# A nanobody against the archaeal UPF0147 protein DRO07_01565

The target is the archaeal UPF0147 protein DRO07_01565, or possibly one domain of it: MDEKIKKELKEALEIMQEIIDDRAVPRNIRKVVSDALEKINKGKPTTVDCSMAIYLLDDISNDINMPAYTRTSIWTAISRLESVKEHIKELE

The starting binder is a nanobody of 118 residues: EVQLVESGGGVVQPGGSLRLSCAASGFTLRLYSMAWYRQAAGIERELIASIEIFGDLKYVDSVKGRFTISRDNSENTMYLQMNSLRAEDTGLYYCARLRIASGTALYWGQGTLVTVSS

Co-folded model of the target and the binder:
């Protein structure tokens, strides 16, 4: 895996792992974030994998039970994954 | 709660083999960077093997070719296969869950003792 893509993925994954470990975040949100992380935590994630993770994160971004700081973190993770998608496309 | 429980330590002769297990609970092991550390008497724990979040395997030079780290996602368990054991491999072996960015250990098990002697 390209080192620049790997670095950006690690940044997104760390944000998601912090949400998953945050006991103030409702369980349903933590579960969806865990599912999104699973789509991209592999040796060679594709643009489809990134799109699936983004879809899952975007789907919960409107949940009113989410802490405000968690919503910000989700948008940051989405932004990182969009950048990863573009960089993968540039190498194809 | 996050828990890590090591097992499989014991006494073995030089040249022998052991397989250590690290059973995880409270989290899905496959989604995190995981590592094995060892601690000989009177010195700091040293990282000896890790599985990084994207599946990359890393080993320190002293164990390369002799130790193999692996995991079984269905059992939520990480393993360390130790072959061609030497006296200097004697020590307390710990598993750990690592932070992705810094690679520092965040959660530890209690350790399992490995003794290599005649």
């Amino acid at each position: 895996m390209d080192e620049k893509i790997k670095k950006e993925l690690k940044e997104a994954l760390e944000i998601m792992q912090e949400i998953i470990d945050d006991r103030a975040v409702p369980r349903n949100i933590r579960k969806v974030v865990s599912d999104a992380l699973e789509k991209i935590n592999k040796g060679k994630p594709t643009t489809v994998d990134c799109s699936m993770a983004i879809y899952l994160l975007d789907d919960i971004s409107n949940d009113i039970n989410m802490p405000a700081y968690t919503r910000t973190s989700i948008w940051t993770a989405i932004s990182r994954l969009e950048s990863v998608k573009e960089h993968i496309k540039e190498l194809e | 709660e996050v828990q890590l429980v090591e097992s499989g330590g014991g006494v073995v002769q030089p040249g022998g083999s052991l397989r250590l297990s690290c059973a995880a609970s409270g989290f899905t092991l496959r989604l995190y960077s995981m590592a094995w550390y060892r601690q000989a008497a009177g010195i700091e724990r040293e990282l000896i093997a890790s599985i990084e979040i994207f599946g990359d395997l890393k080993y320190v030079d002293s164990v390369k070719g002799r130790f193999t780290i692996s995991r079984d996602n269905s059992e939520n368990t990480m393993y360390l296969q130790m072959n061609s054991l030497r006296a200097e491999d004697t020590g307390l072996y710990y598993c750990a869950r690592l932070r992705i960015a810094s690679g520092t250990a965040l959660y530890w098990g209690q350790g399992t003792l490995v003794t290599v002697s005649s």

Every structure and binding effect described here is computed, not measured.

## The site

The site is mostly helical. The target's L9 and L13 offer a nonpolar surface near the positive K6 and K10, the polar Q17 and N41, and the acidic E14, D21 and E38.

In the binder's CDR1, R30 pairs with target E38, L31 rests on target L37 and E38, and Y32 meets target Q17 and D21. In CDR2, I53 and F54 cover target L13, and D56 pairs with target K6. In CDR3, R97 pairs with target D21, and I100 lies across target K10, L13, E14 and Q17. Framework E1 forms a salt bridge with target R23. This design is the first lead.

## F54P

The predicted binding call for F54P is a loss. The binder's phenylalanine lies against target M1, K6, L9, K10, L13 and N41, whereas the proline candidate cannot be placed reliably. Proline probably covers too little surface and may distort the loop.

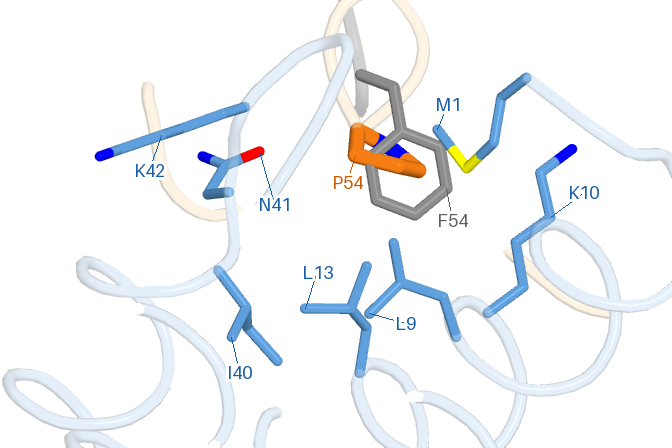
F54P, with the old side chain gray, the new one orange and target residues, including L9, K10 and L13, blue. Dashes in these pictures mark polar contacts in a single prediction; the discussion ignores those that don't recur across predictions.

## I53R

With I53R, predicted binding deteriorates sharply relative to the current lead. Isoleucine touches target L13 and N41, and its backbone hydrogen-bonds to the latter. No dependable pose emerges for arginine, whose charge is plausibly unwelcome beside a leucine and near target K10.

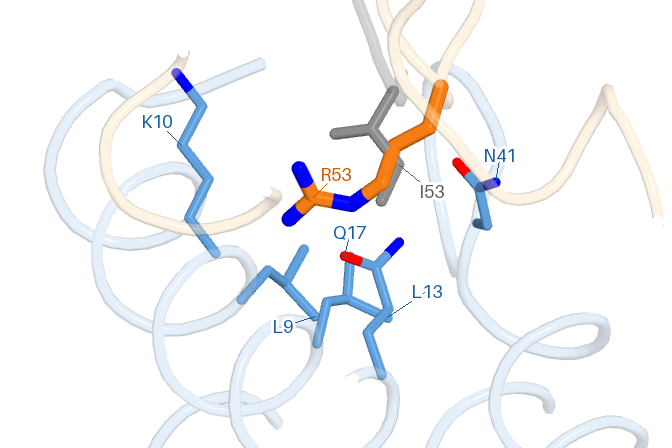
I53R laid onto the earlier design's pose, beside target K10, L13 and N41.

## F54W

Were the binder to take on F54W, the expected result would be essentially no change in binding. Tryptophan keeps most of the old packing, reaches target K42 and G43, and hydrogen-bonds to target N41 and the K42 backbone. Binder L31 gains contact with target N41 but loses its backbone bond to Q17. The added contacts bring no net advantage, and phenylalanine stays.

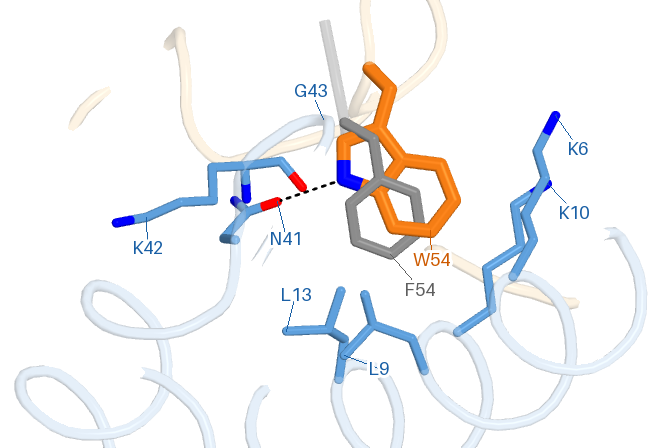
F54W among target L9, L13, N41, K42 and G43.

## F54D

The computed call for F54D is a large loss. The ring's broad packing gives way to an uncertain pose. A short carboxylate is costly to strip of water and is probably a poor cover for target L9 and L13.

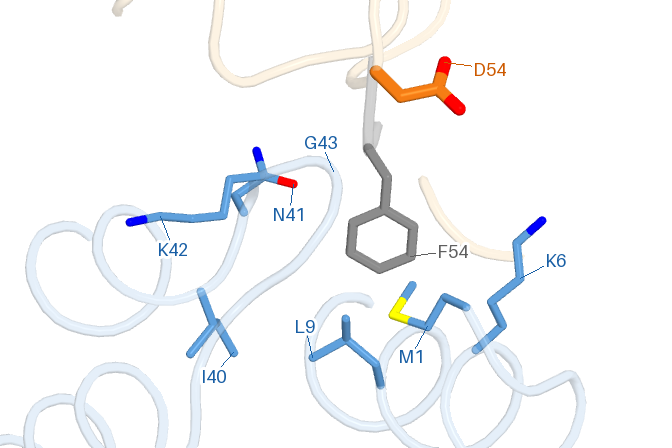
F54D near target M1, K6, L9 and N41.

## D56G

With D56G, modelled binding deteriorates. The edit removes the carboxylate that pairs with target K6, and the candidate has no trustworthy placement. Both the missing salt bridge and a more flexible CDR2 could contribute.

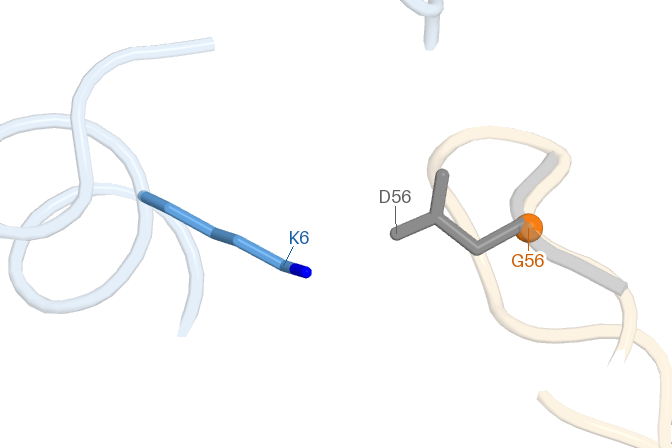
D56G beside target K6.

## L31K

Adopting L31K would bring a predicted loss of binding. Leucine rests on target L37 and E38, with its backbone bonded to target Q17. Lysine might seem a partner for that glutamate, but no firm pose supports the pairing, and the position appears to prefer nonpolar packing.

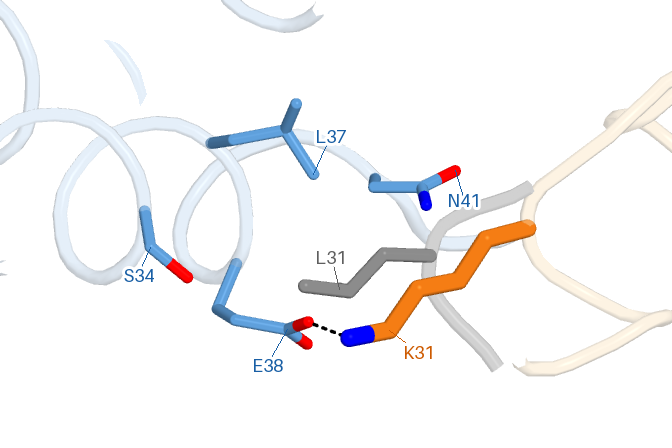
L31K with target S34, L37, E38 and N41.

## R30D

The predicted call for R30D is a large loss. Arginine forms a salt bridge with target E38 and a backbone hydrogen bond to target N41. The new geometry is unresolved, but reversing the charge likely turns attraction into repulsion.

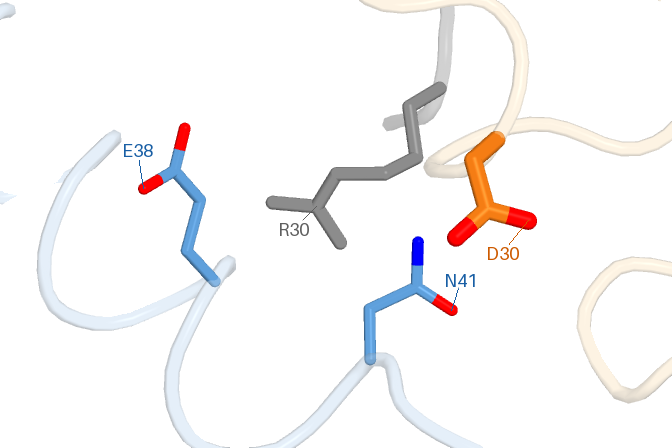
R30D beside target E38 and N41.

## I53Y

With I53Y, computed binding falls below that of the current lead. No reliable arrangement replaces isoleucine's fit against target L13 and N41. Taken with the arginine candidate, this suggests a space suited to a compact nonpolar side chain.

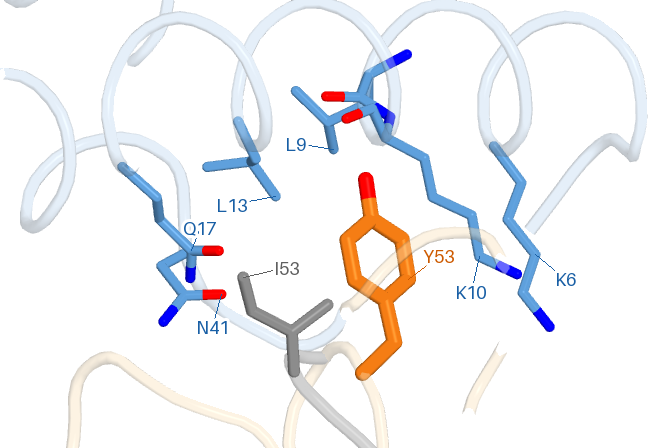
I53Y near target L9, L13, Q17 and N41.

## Y32R

Were the binder to take on Y32R, weaker binding would be expected. Tyrosine leans on target Q17 and hydrogen-bonds to target D21. Arginine could in principle pair with that aspartate, yet its pose is uncertain, so complementary charge alone seems insufficient. The starting design remains the current lead.

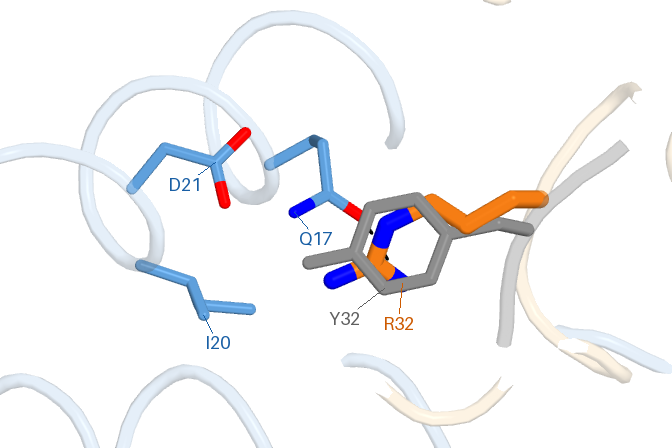
Y32R with target Q17, I20 and D21.

## A101T

The predicted call for A101T, in CDR3, is a gain. Alanine only grazes target E14, whereas threonine packs against it and hydrogen-bonds to it through both side chain and backbone. Binder R99 also meets target E14, and binder F54 reaches target K42. A hydroxyl suits a carboxylate partner, which probably explains the benefit. The edit is carried forward.

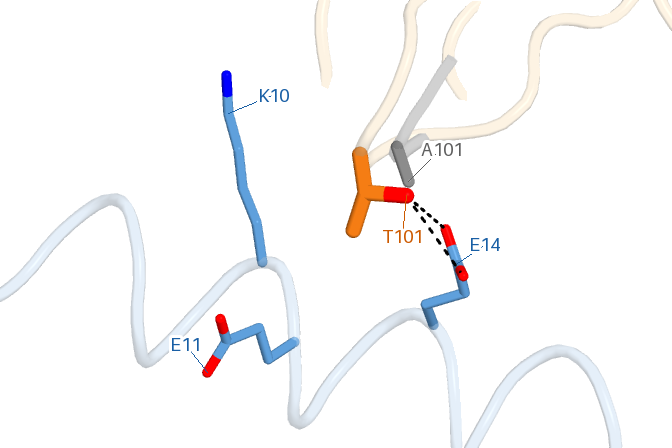
A101T beside target K10, E11 and E14.

## G26E

With G26E, in CDR1, modelled binding improves on the current lead. Glycine has no lasting target contact, and glutamate merely brushes target R23. Charge attraction at a distance is possible, but the contacts do not explain the gain. The lead now carries G26E and A101T.

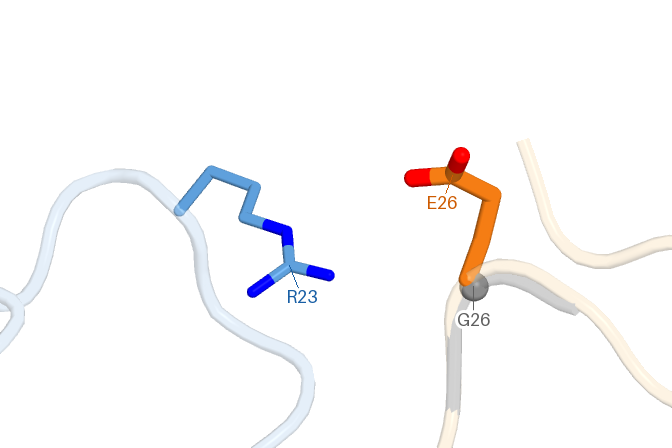
G26E near target R23.

## Y32H

Taking on Y32H would cause a large predicted loss of binding. Histidine packs against and hydrogen-bonds to target Q17, but gives up the bond to target D21. Elsewhere, backbone hydrogen bonds rearrange, binder T101 reaches target E11, and binder I53 leaves target L13. The shorter ring apparently cannot bridge the site as tyrosine does.

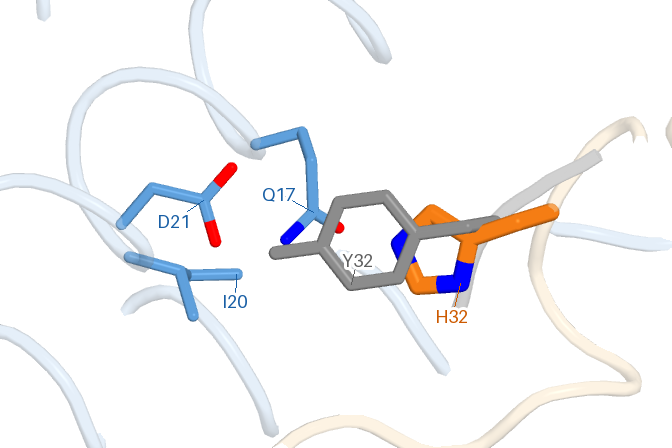
Y32H with target Q17, I20 and D21.

## Y32L

The computed call for Y32L is a loss. Leucine still touches target Q17 but has no donor for target D21. Binder L31 also loses its backbone bond to target Q17, and binder F54 its hold on target N41. Packing alone seems inadequate here.

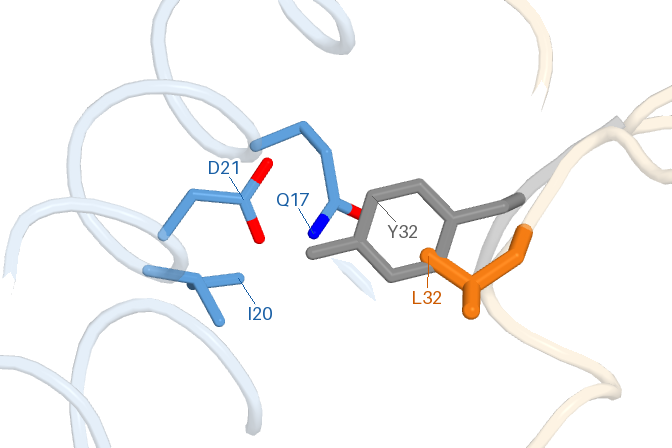
Y32L beside target Q17, I20 and D21.

## I100E

With I100E, in CDR3, predicted binding improves greatly. Isoleucine lies across target K10, L13, E14 and Q17. Glutamate keeps the packing on K10 and Q17, and adds a hydrogen bond to Q17 and a backbone bond to E14. Binder E52 gains a salt bridge with target K10, and binder T101 reaches target E11. This largely polar patch seems to reward hydrogen bonding over nonpolar cover. The edit joins the lead.

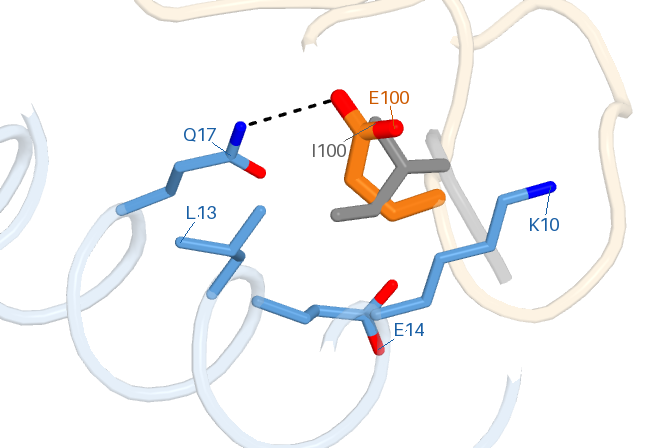
I100E among target K10, L13, E14 and Q17.

## F54W alongside G26E, I100E and A101T

Were the current lead to take on F54W, the expected result would be a loss of binding. Tryptophan adds packing on target N41 and G43 and bonds to the backbone of target I40 and K42. However, the backbone-to-backbone bond with target G43 disappears, and binder E100 no longer rests on target K10. An edit that is neutral in the starting design may here disturb a better fit, so phenylalanine stays.

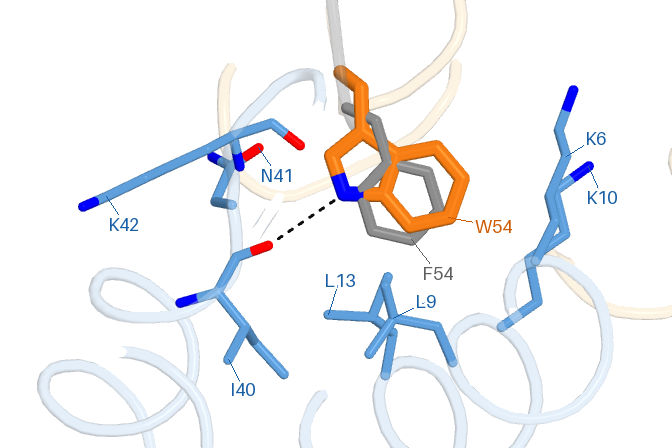
F54W with target K10, L13, I40, N41 and K42.

## Y32N

The predicted call for Y32N is a large loss. Tyrosine in the current lead packs against target Q17 and D21 and hydrogen-bonds to the aspartate. Asparagine keeps only the Q17 contact, probably for lack of reach, and a new contact between binder L31 and target N41 does not compensate.

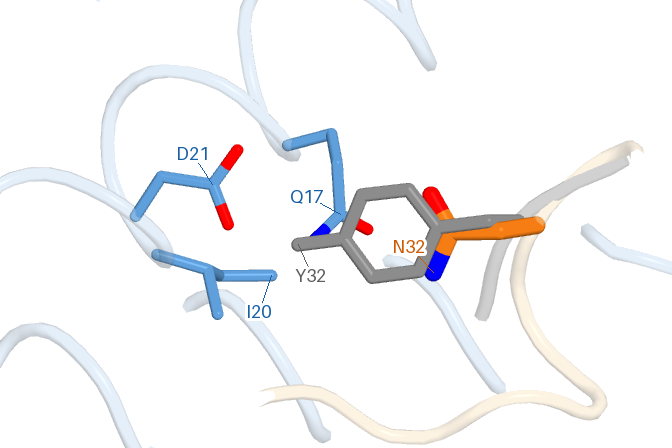
Y32N near target Q17, I20 and D21.

## E100R

With E100R, computed binding deteriorates steeply. Glutamate engages target K10, E14 and Q17, while the arginine candidate cannot be positioned with confidence. A longer, positive side chain may crowd this spot and repel target K10, and glutamate is retained.

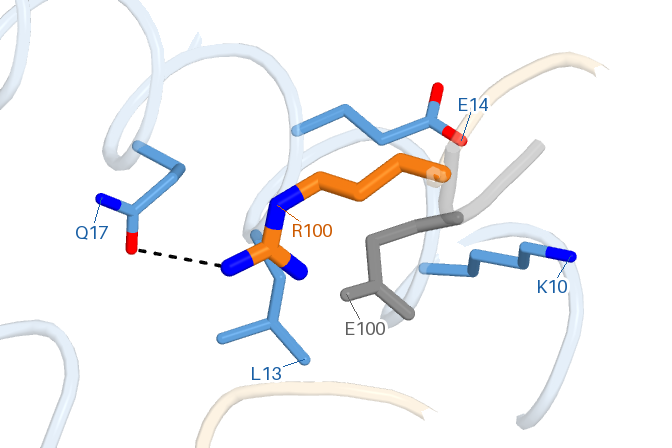
E100R among target K10, L13, E14 and Q17.

## The final design

The best design carries G26E, I100E and A101T: EVQLVESGGGVVQPGGSLRLSCAASEFTLRLYSMAWYRQAAGIERELIASIEIFGDLKYVDSVKGRFTISRDNSENTMYLQMNSLRAEDTGLYYCARLRETSGTALYWGQGTLVTVSS

It is predicted to bind far better than the start, and its interface is modelled with confidence.

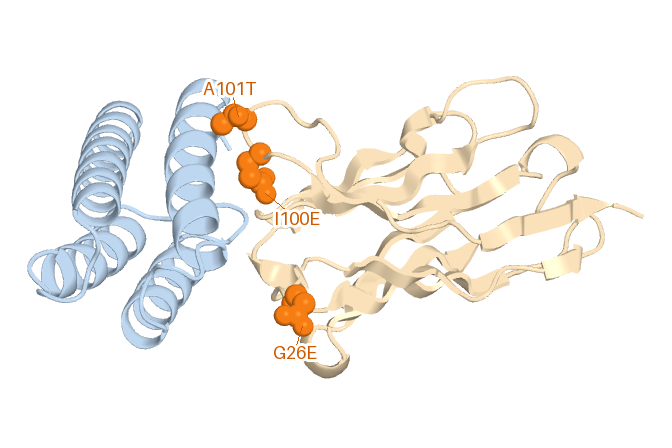
The final complex, with the target pale blue, the binder pale orange and the side chains that differ from the start as orange spheres.

## What this target wants

The predictions favor a nonpolar core on target L9 and L13, supplied by a compact isoleucine at binder position 53 and an aromatic ring at 54. Phenylalanine is the safer ring, since tryptophan at best matches it. Leucine is preferred to lysine at binder position 31. Position 32 wants tyrosine, apparently because it both packs on target Q17 and bonds to target D21.

Around this core, they favor polar partners. Glutamate at binder position 100 and threonine at 101 hydrogen-bond to target Q17 and E14. Binder E52 and D56 pair with target K10 and K6, while binder R30, R97 and R99 pair with target E38, D21 and E14, although of these salt bridges only those at 30 and 56 are tested by an edit. Glutamate at 26 is also favored, for less clear reasons.

The edits to avoid, by these predictions, are those that put charge into the core, add bulk at 53, remove the ring at 54, replace the tyrosine at 32, strip the acid from 56, or reverse the charge at 30 or 100.